Student: The target is cytidine deaminase from Thermoprotei: MKAISEKINLEKLLAIAKDIIKNSYSPYSHFPVAAVVKTKKGNIYTGVNIENASYGLSICAERVAIFKAVSEGDREIEILLVYTPTKQHIYPCGACRQVILEFNPNALVIIANKDGISKSARIKDLLPMSFSKRSLRSL

The starting minibinder is: QSLPEAFIDSNLSIKQKQQIMIAFAKYYKEVVEGSEYGKYSKEKYAVFDIFEELIDLFEERYGDDDEEFYDEIEKIIN

Computed backbone of the complex, before any changes:
Amino acid sequence: MKAISEKINLEKLLAIAKDIIKNSYSPYSHFPVAAVVKTKKGNIYTGVNIENASYGLSICAERVAIFKAVSEGDREIEILLVYTPTKQHIYPCGACRQVILEFNPNALVIIANKDGISKSARIKDLLPMSFSKRSLRSL
Amino acid sequence: QSLPEAFIDSNLSIKQKQQIMIAFAKYYKEVVEGSEYGKYSKEKYAVFDIFEELIDLFEERYGDDDEEFYDEIEKIIN
């Protein structure tokens, strides 16, 4: 059983997310988000949300991290952690969920907020848990 | 050879290895809880990697049957 090792690994990904969150560009929503991808090769890729005055040009943290990994030829996503330093429980929106599914339907999605890790689930098993516009607008 | 590999391969007894790993778990917990953004990131990441490898190698070598040891580790890091 590798339950302890998994916990240590998830705490590492959360620590990385907390270190990079300051780089979020979220002047319109005021809702910073960081994402940390760990691939099956063991590499770590990071992203923060990057908003634009033209909303359709904004990009979520998850996609920044995933596209960095894919651009390096490292497409097999094992774990995706999504973090906000707020009390909200943030879930990938439908677009981000579809992007994650493209590269691994068994990817483990970890949801974290200011109180720590609140949920984990495989991307294929995620229900539409947070489709409210408030929860998803930080993307 | 990594430092965790050298430690696990050492001539220390299983009990001595467990005692040292429990001490390392306490240090790990202090590092995790002593967050100061931006100042400790490289050292902090090394602590995660070392502890993860120690746990994996110990379990691989000796199994997961010693509930008291693993329970003590979990109490410290939770």

None of these binders has been made or tested, so all structures and binding effects are predictions.

Could changing the binder's Glu59 to Tyr weaken the interaction?

Tutor: Unlikely; predicted binding stays similar. Glu59, in the third helix, rests against the target's Met1 and hydrogen-bonds to its backbone. Tyrosine loses the bond but still touches Met1, as binder Ile55 now does, so the extra packing may compensate. The starting sequence remains the working design.

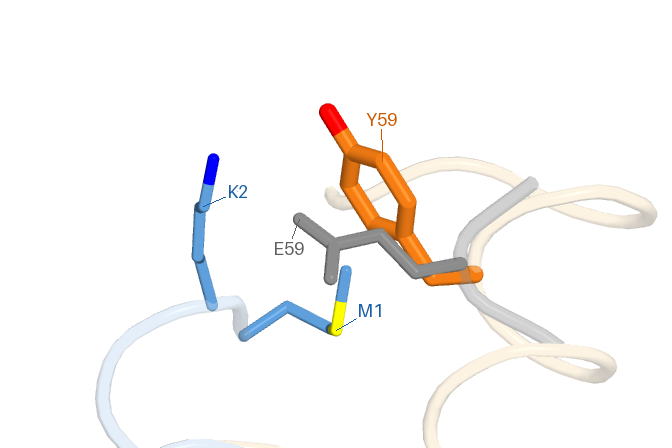
Glu59 to Tyr near target Met1 and Lys2, with the old side chain gray, the new one orange and target residues blue. In every panel, a dashed line is a polar contact in that particular model; some don't hold up in repeat predictions, and the text doesn't count them.

Student: Is Tyr28 to Phe an upgrade?

Tutor: No, a predicted downgrade. Both rings sit against target Ile8 from the binder's second helix, and binder Tyr37 even gains a contact with target Pro85. The missing hydroxyl seems to matter, though the contacts don't show why. Tyr28 stays.

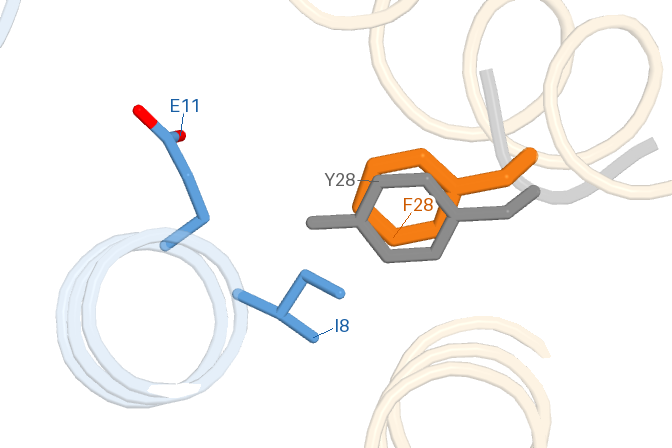
Tyr28 to Phe, with target Ile8 and Glu11.

Student: Does Phe48 to Gln enhance binding?

Tutor: No, it sharply reduces predicted binding. From the third helix, Phe48 covers target Ile8, Glu11, Lys12 and Ala15. With glutamine, no reliable bound arrangement emerges. A flexible, polar side chain probably cannot replace a broad ring over that patch, so the change is discarded.

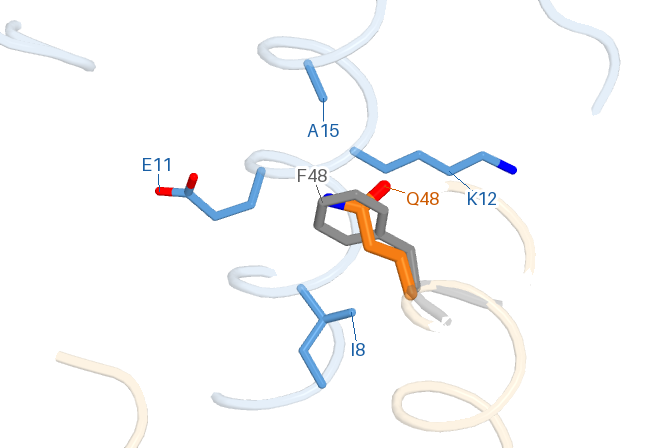
Phe48 to Gln, with the variant overlaid on the earlier design's pose, beside target Ile8, Glu11, Lys12 and Ala15.

Student: I'm tempted to drop Glu74 to Arg from the panel. Would that mean missing a better binder?

Tutor: Yes, keep it; it is expected to bind better. In the fourth helix, both glutamate and arginine lean on target Ile4. Arginine's longer chain might cover that nonpolar residue better, or reversing a charge on this acidic binder might help, but the contacts don't settle it. Arg74 enters the working design.

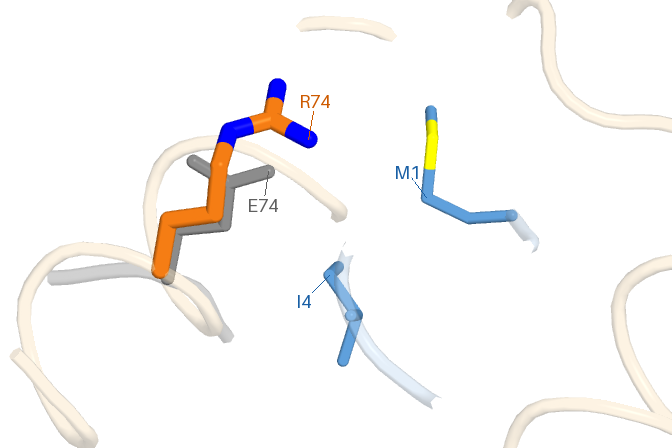
Glu74 to Arg, with target Met1 and Ile4.

Student: How does Tyr28 to Met stack up against the working design?

Tutor: Far behind it in predicted binding. Methionine only grazes target Ile8, where the ring sat firmly. Elsewhere, binder Lys29 gains a salt bridge to target Glu11, among other new contacts, but binder Tyr37 and Ile73 leave target Lys18 and Ile4. Together with the phenylalanine result, this suggests that both ring and hydroxyl count. We retain Tyr28.

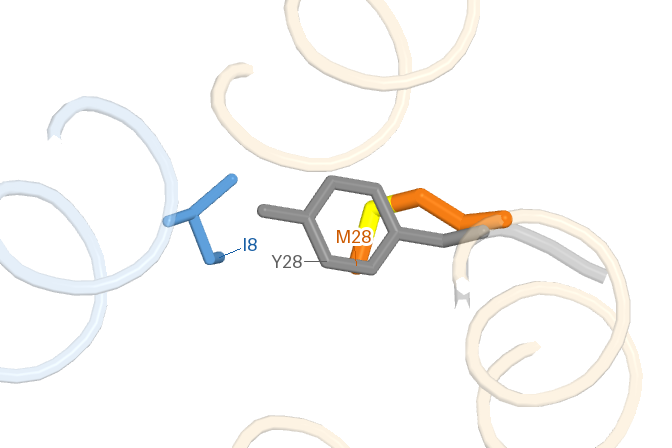
Tyr28 to Met beside target Ile8, with the old binder overlaid on the new pose.

Student: Is binding impaired by Phe48 to Tyr?

Tutor: Not at all; it is predicted to improve. The ring still covers target Ile8, Glu11 and Lys12, although it no longer reaches Ala15. Binder Tyr40 now meets target Ile16, and binder Tyr45 hydrogen-bonds to the backbone of target Ala15. Tyrosine plausibly preserves the flat surface that glutamine lacks while offering a polar edge suited to charged neighbours. Tyr48 joins Arg74 in the working design.

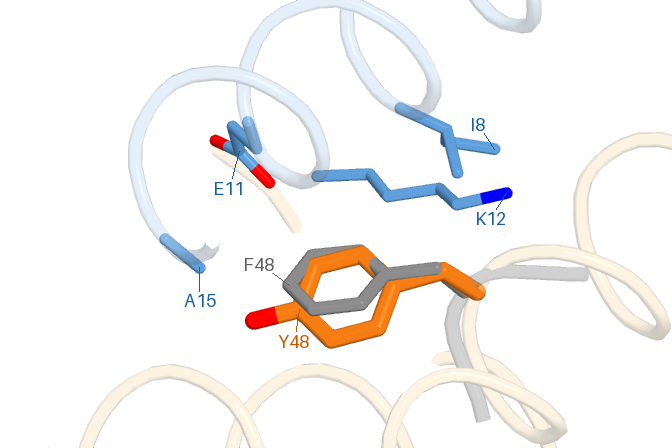
Phe48 to Tyr, with target Ile8, Glu11, Lys12 and Ala15.

Student: Could Glu52 to Ala weaken the interaction?

Tutor: Unlikely; it should strengthen it, by prediction. Glu52, in the third helix, lies against target Ser5, Ile8 and Asn9, whereas alanine touches only Ile8. Binder Tyr40 gains packing with target Ile20, and binder Asp49 with target Lys12, although Tyr45 loses its bond to Ala15 and binder Asn78 its packing with target Lys7. A small, helix-friendly residue may let the surfaces settle together without burying a charge. Ala52 is carried forward too.

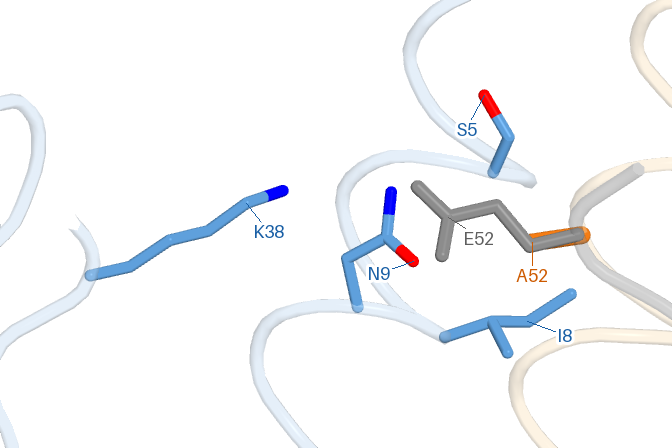
Glu52 to Ala, with target Ser5, Ile8, Asn9 and Lys38.

Student: Is Ala52 to Pro an upgrade?

Tutor: No, a large predicted downgrade. Proline touches target Ser5 as well as Ile8, but it cannot donate the backbone hydrogen bond a helix needs. A distorted helix could explain the more distant losses: in the preceding binder loop, Tyr37 lets go of target Ala15 and Asp19, and Gly38 loses its backbone bond to Asp19. Alanine stays.

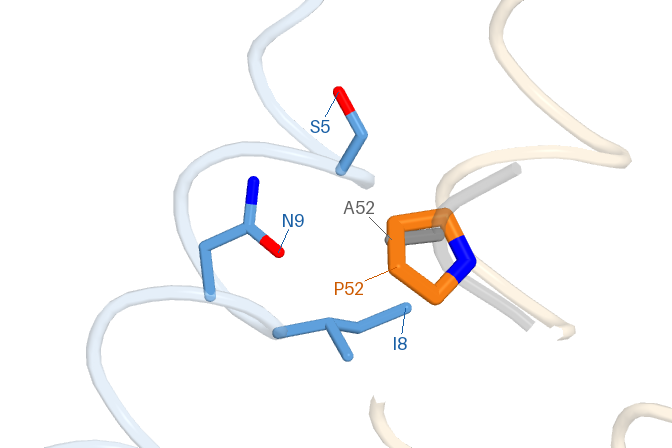
Ala52 to Pro, with target Ser5, Ile8 and Asn9.

Student: Does Ser41 to Lys enhance binding?

Tutor: No, predicted binding falls. Neither residue makes a lasting contact with the target from this loop position. Yet binder Tyr37 again loses target Ala15 and Asp19, and Gly38 its bond to Asp19. Serine may help shape the loop that presents those residues, and we keep it.

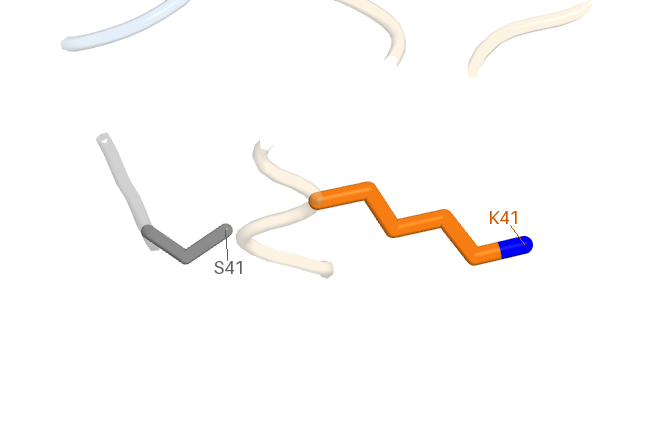
Ser41 to Lys, with the old binder overlaid on the new pose and no target residue close enough to draw.

Student: If I drop Phe51 to Met from the panel, am I missing a better binder?

Tutor: No, it is expected to bind about the same. Either side chain reaches target Ile8 from the third helix, while binder Ile77 trades target Lys7 for Ile8. Nonpolar bulk appears sufficient here, even without a ring. With no clear gain, the working design keeps Phe51.

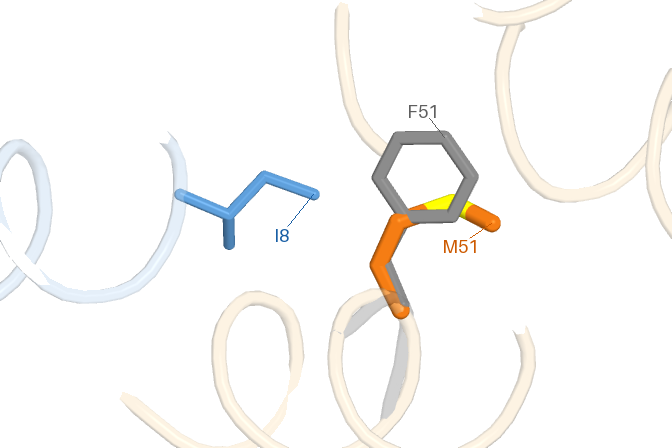
Phe51 to Met, with target Ile8.

Student: How does Asp64 to Glu compare with the working design?

Tutor: Roughly level in modelled binding. This loop residue rests against target Met1 either way. Glutamate keeps the charge and adds one carbon, which this edge of the interface seems to accommodate without benefit. Asp64 remains.

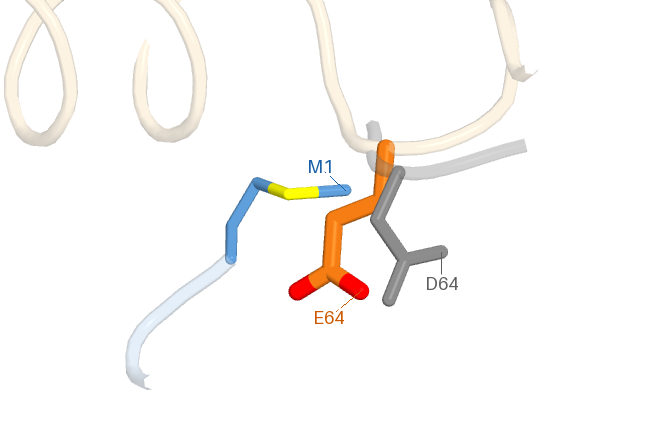
Asp64 to Glu, with target Met1.

Student: Is binding impaired by Tyr45 to Phe?

Tutor: Yes, severely, according to the prediction. Both rings, on the third helix, lie across target Lys12, Ala15 and Ile16, but only tyrosine can hydrogen-bond to target Asp19. Binder Tyr37 also loses its hold on target Ala15, Lys18 and Asp19. That one hydroxyl probably anchors this end of the interface, helping the nearby loop stay in place. Tyr45 stays.

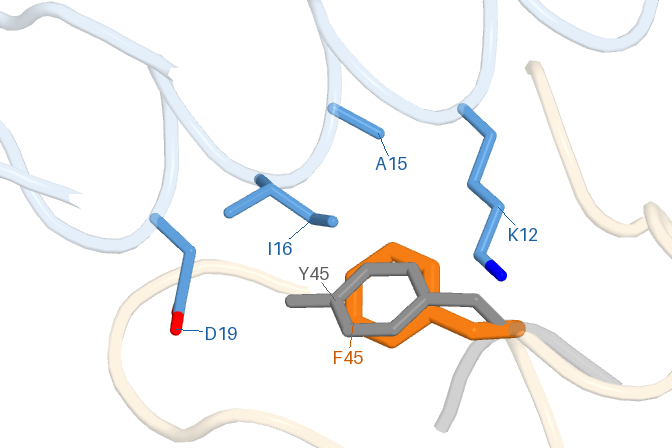
Tyr45 to Phe, with target Lys12, Ala15, Ile16 and Asp19.

Student: Could Tyr37 to Asp weaken the interaction?

Tutor: Yes, it likely weakens it, the prediction says. The loop tyrosine spreads over target Ala15, Lys18 and Asp19, while aspartate finds no stable contact. Binder Tyr40 and Lys44 also lose their packing with target Ile20 and Asp19, respectively. Losing the ring's surface is a plausible cause, perhaps with some repulsion from Asp19. The change is set aside.

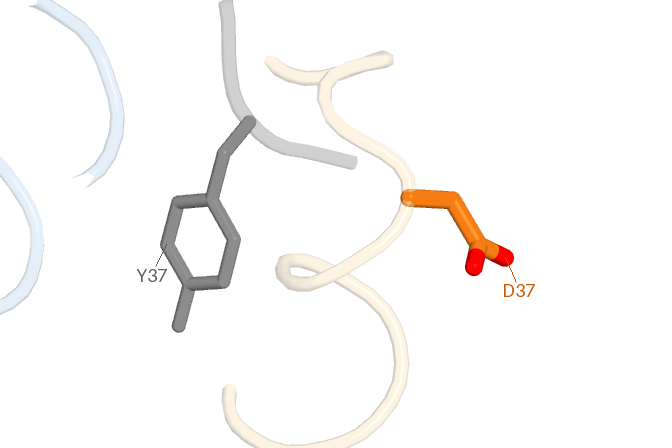
Tyr37 to Asp, with the old binder overlaid on the new pose and no target residue near enough to show.

Student: Is Glu59 to Asp an upgrade?

Tutor: No, it is computed to be a downgrade. Aspartate still touches target Met1, but far away, binder Tyr40 and Lys44 lose their packing with target Ile20 and Asp19. The local contacts don't explain this. Since tyrosine is tolerated, the problem may be aspartate's short reach or its poorer fit in a helix. We keep Glu59.

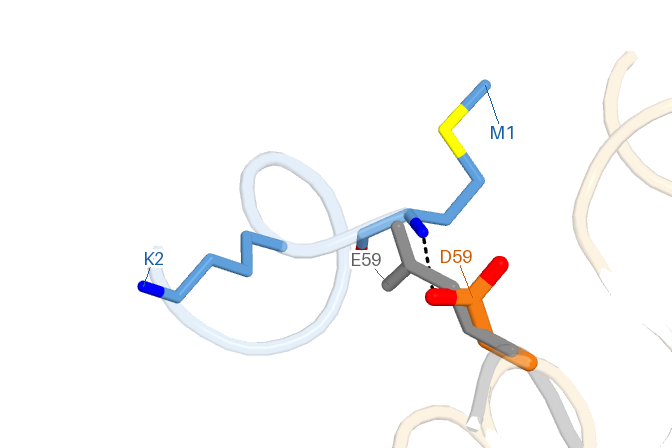
Glu59 to Asp, with target Met1 and Lys2.

Student: Does Ala52 to Leu enhance binding?

Tutor: No, it greatly reduces predicted binding. Leucine reaches target Ser5 and Asn9 in addition to Ile8, yet binder Tyr40, Lys44 and Asp49 lose their packing with target Ile20, Asp19 and Lys12. Leucine suits helices, so its branched bulk is the likelier trouble, propping the surfaces apart. More contacts at one position can come at the cost of the wider fit. Ala52 is retained.

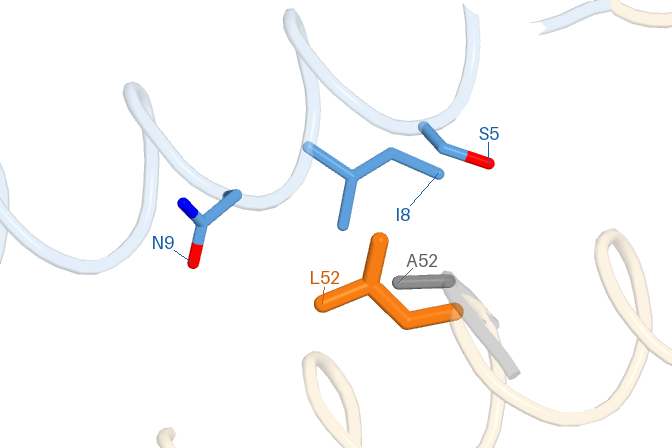
Ala52 to Leu, with target Ser5, Ile8 and Asn9.

Student: Would I miss a better binder by dropping Tyr37 to Asn?

Tutor: No, drop it; predicted binding declines. A backbone hydrogen bond to target Asp19 replaces the ring's packing on Ala15, Lys18 and Asp19. Binder Gly38 gains a bond to target Asn23, but binder Glu36 comes close to the similarly charged Asp19, and Tyr40, Lys44 and Asp49 lose packing. Since neutral asparagine falls short as aspartate does, the missing ring looks like the shared cause.

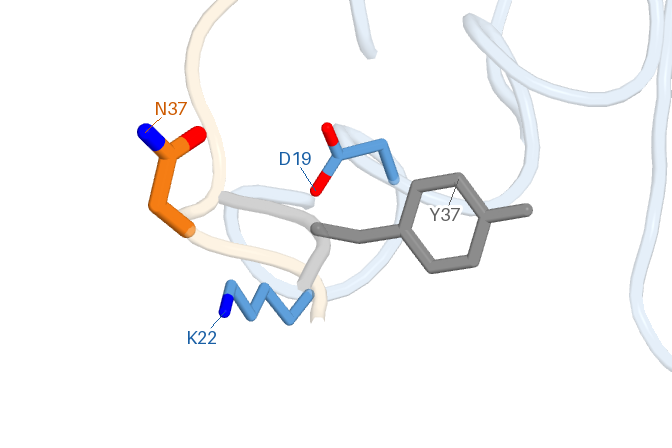
Tyr37 to Asn near target Asp19 and Lys22, with the old binder overlaid on the new pose.

Student: Where does Tyr45 to Arg stand against the working design?

Tutor: Far behind it in computed binding. Arginine might in principle pair with target Asp19, but it ends up near the positive charge of target Lys12. The ring's packing and the hydrogen bond both disappear, and binder Tyr37 and Gly38 lose their contacts with Asp19. As with phenylalanine, the anchor is gone, here probably with repulsion added. Tyrosine remains.

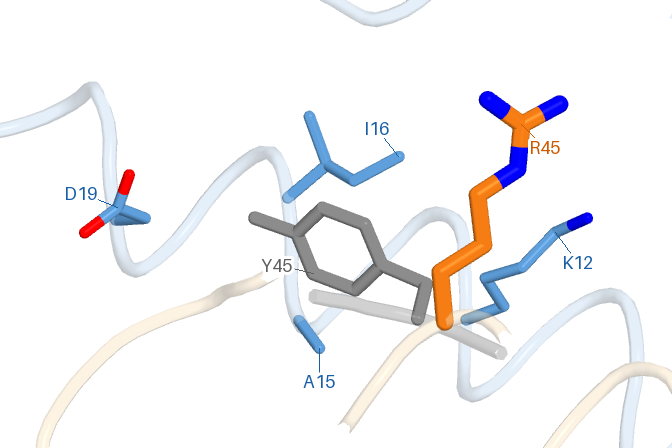
Tyr45 to Arg, with target Lys12, Ala15, Ile16 and Asp19.

Student: Is binding impaired by Ala52 to Gln?

Tutor: Yes, it is predicted to suffer. Glutamine keeps the contact with target Ile8 and hydrogen-bonds to target Ser5, including its backbone, while binder Tyr45 regains its bond to target Ala15. But binder Tyr40, Lys44 and Asp49 lose the same packing as with leucine. Glutamate, leucine and glutamine all trail alanine, which suggests that room is scarce here. The working design is unchanged.

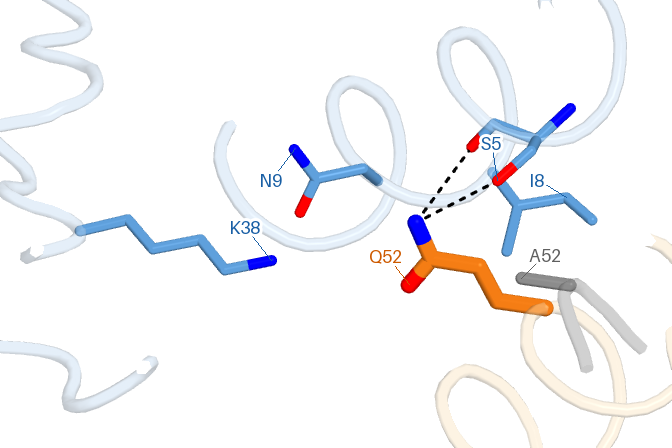
Ala52 to Gln, with target Ser5, Ile8, Asn9 and Lys38.

Student: Which design is best overall?

Tutor: The one combining Glu74 to Arg, Phe48 to Tyr and Glu52 to Ala. It has a confidently modelled interface and is predicted to bind far better than the starting design.

Its sequence is: QSLPEAFIDSNLSIKQKQQIMIAFAKYYKEVVEGSEYGKYSKEKYAVYDIFAELIDLFEERYGDDDEEFYDEIRKIIN

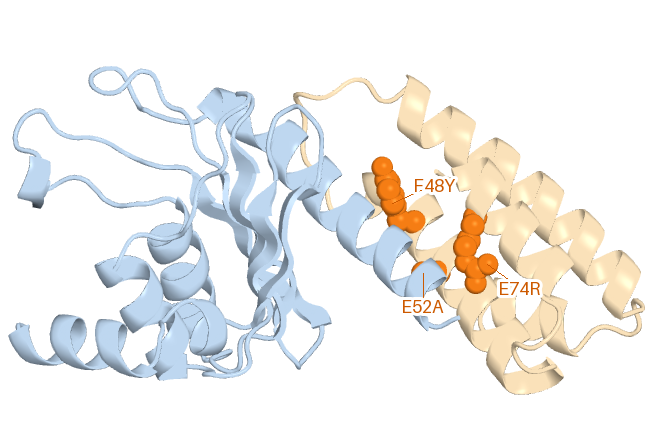
The whole final complex, with the target pale blue, the binder pale orange and side chains that differ from the start as orange spheres.

Student: What does this target want from a binder?

Tutor: The predictions favor covering its helical surface from Ile4 to Ile20 with aromatic and nonpolar side chains, supported by well-placed polar bonds. On the binder, Tyr45 needs its hydroxyl directed at target Asp19, and position 48 needs a ring over target Ile8, Glu11 and Lys12, preferably tyrosine. Tyrosine is also favored at 28, against target Ile8, and at 37, across target Ala15, Lys18 and Asp19. Position 52 does best with a small, helix-compatible alanine, and 74 prefers arginine to glutamate beside target Ile4.

The modelled interface also pairs binder Lys44 with target Asp19, Asp49 with target Lys12 and Asp56 with target Ser5, and sets binder Ile55, Tyr70 and Ile73 around target Ile4, though none of these positions is varied here. There is some freedom on the binder: Phe or Met at 51, Glu or Tyr at 59, and Asp or Glu at 64.

The predictions argue against removing the rings at 28, 37, 45 or 48, losing the hydroxyl at 28 or 45, putting bulk or proline at 52, and shortening Glu59 to Asp. They also favor leaving Ser41 in its loop, even though it makes no lasting contact with the target.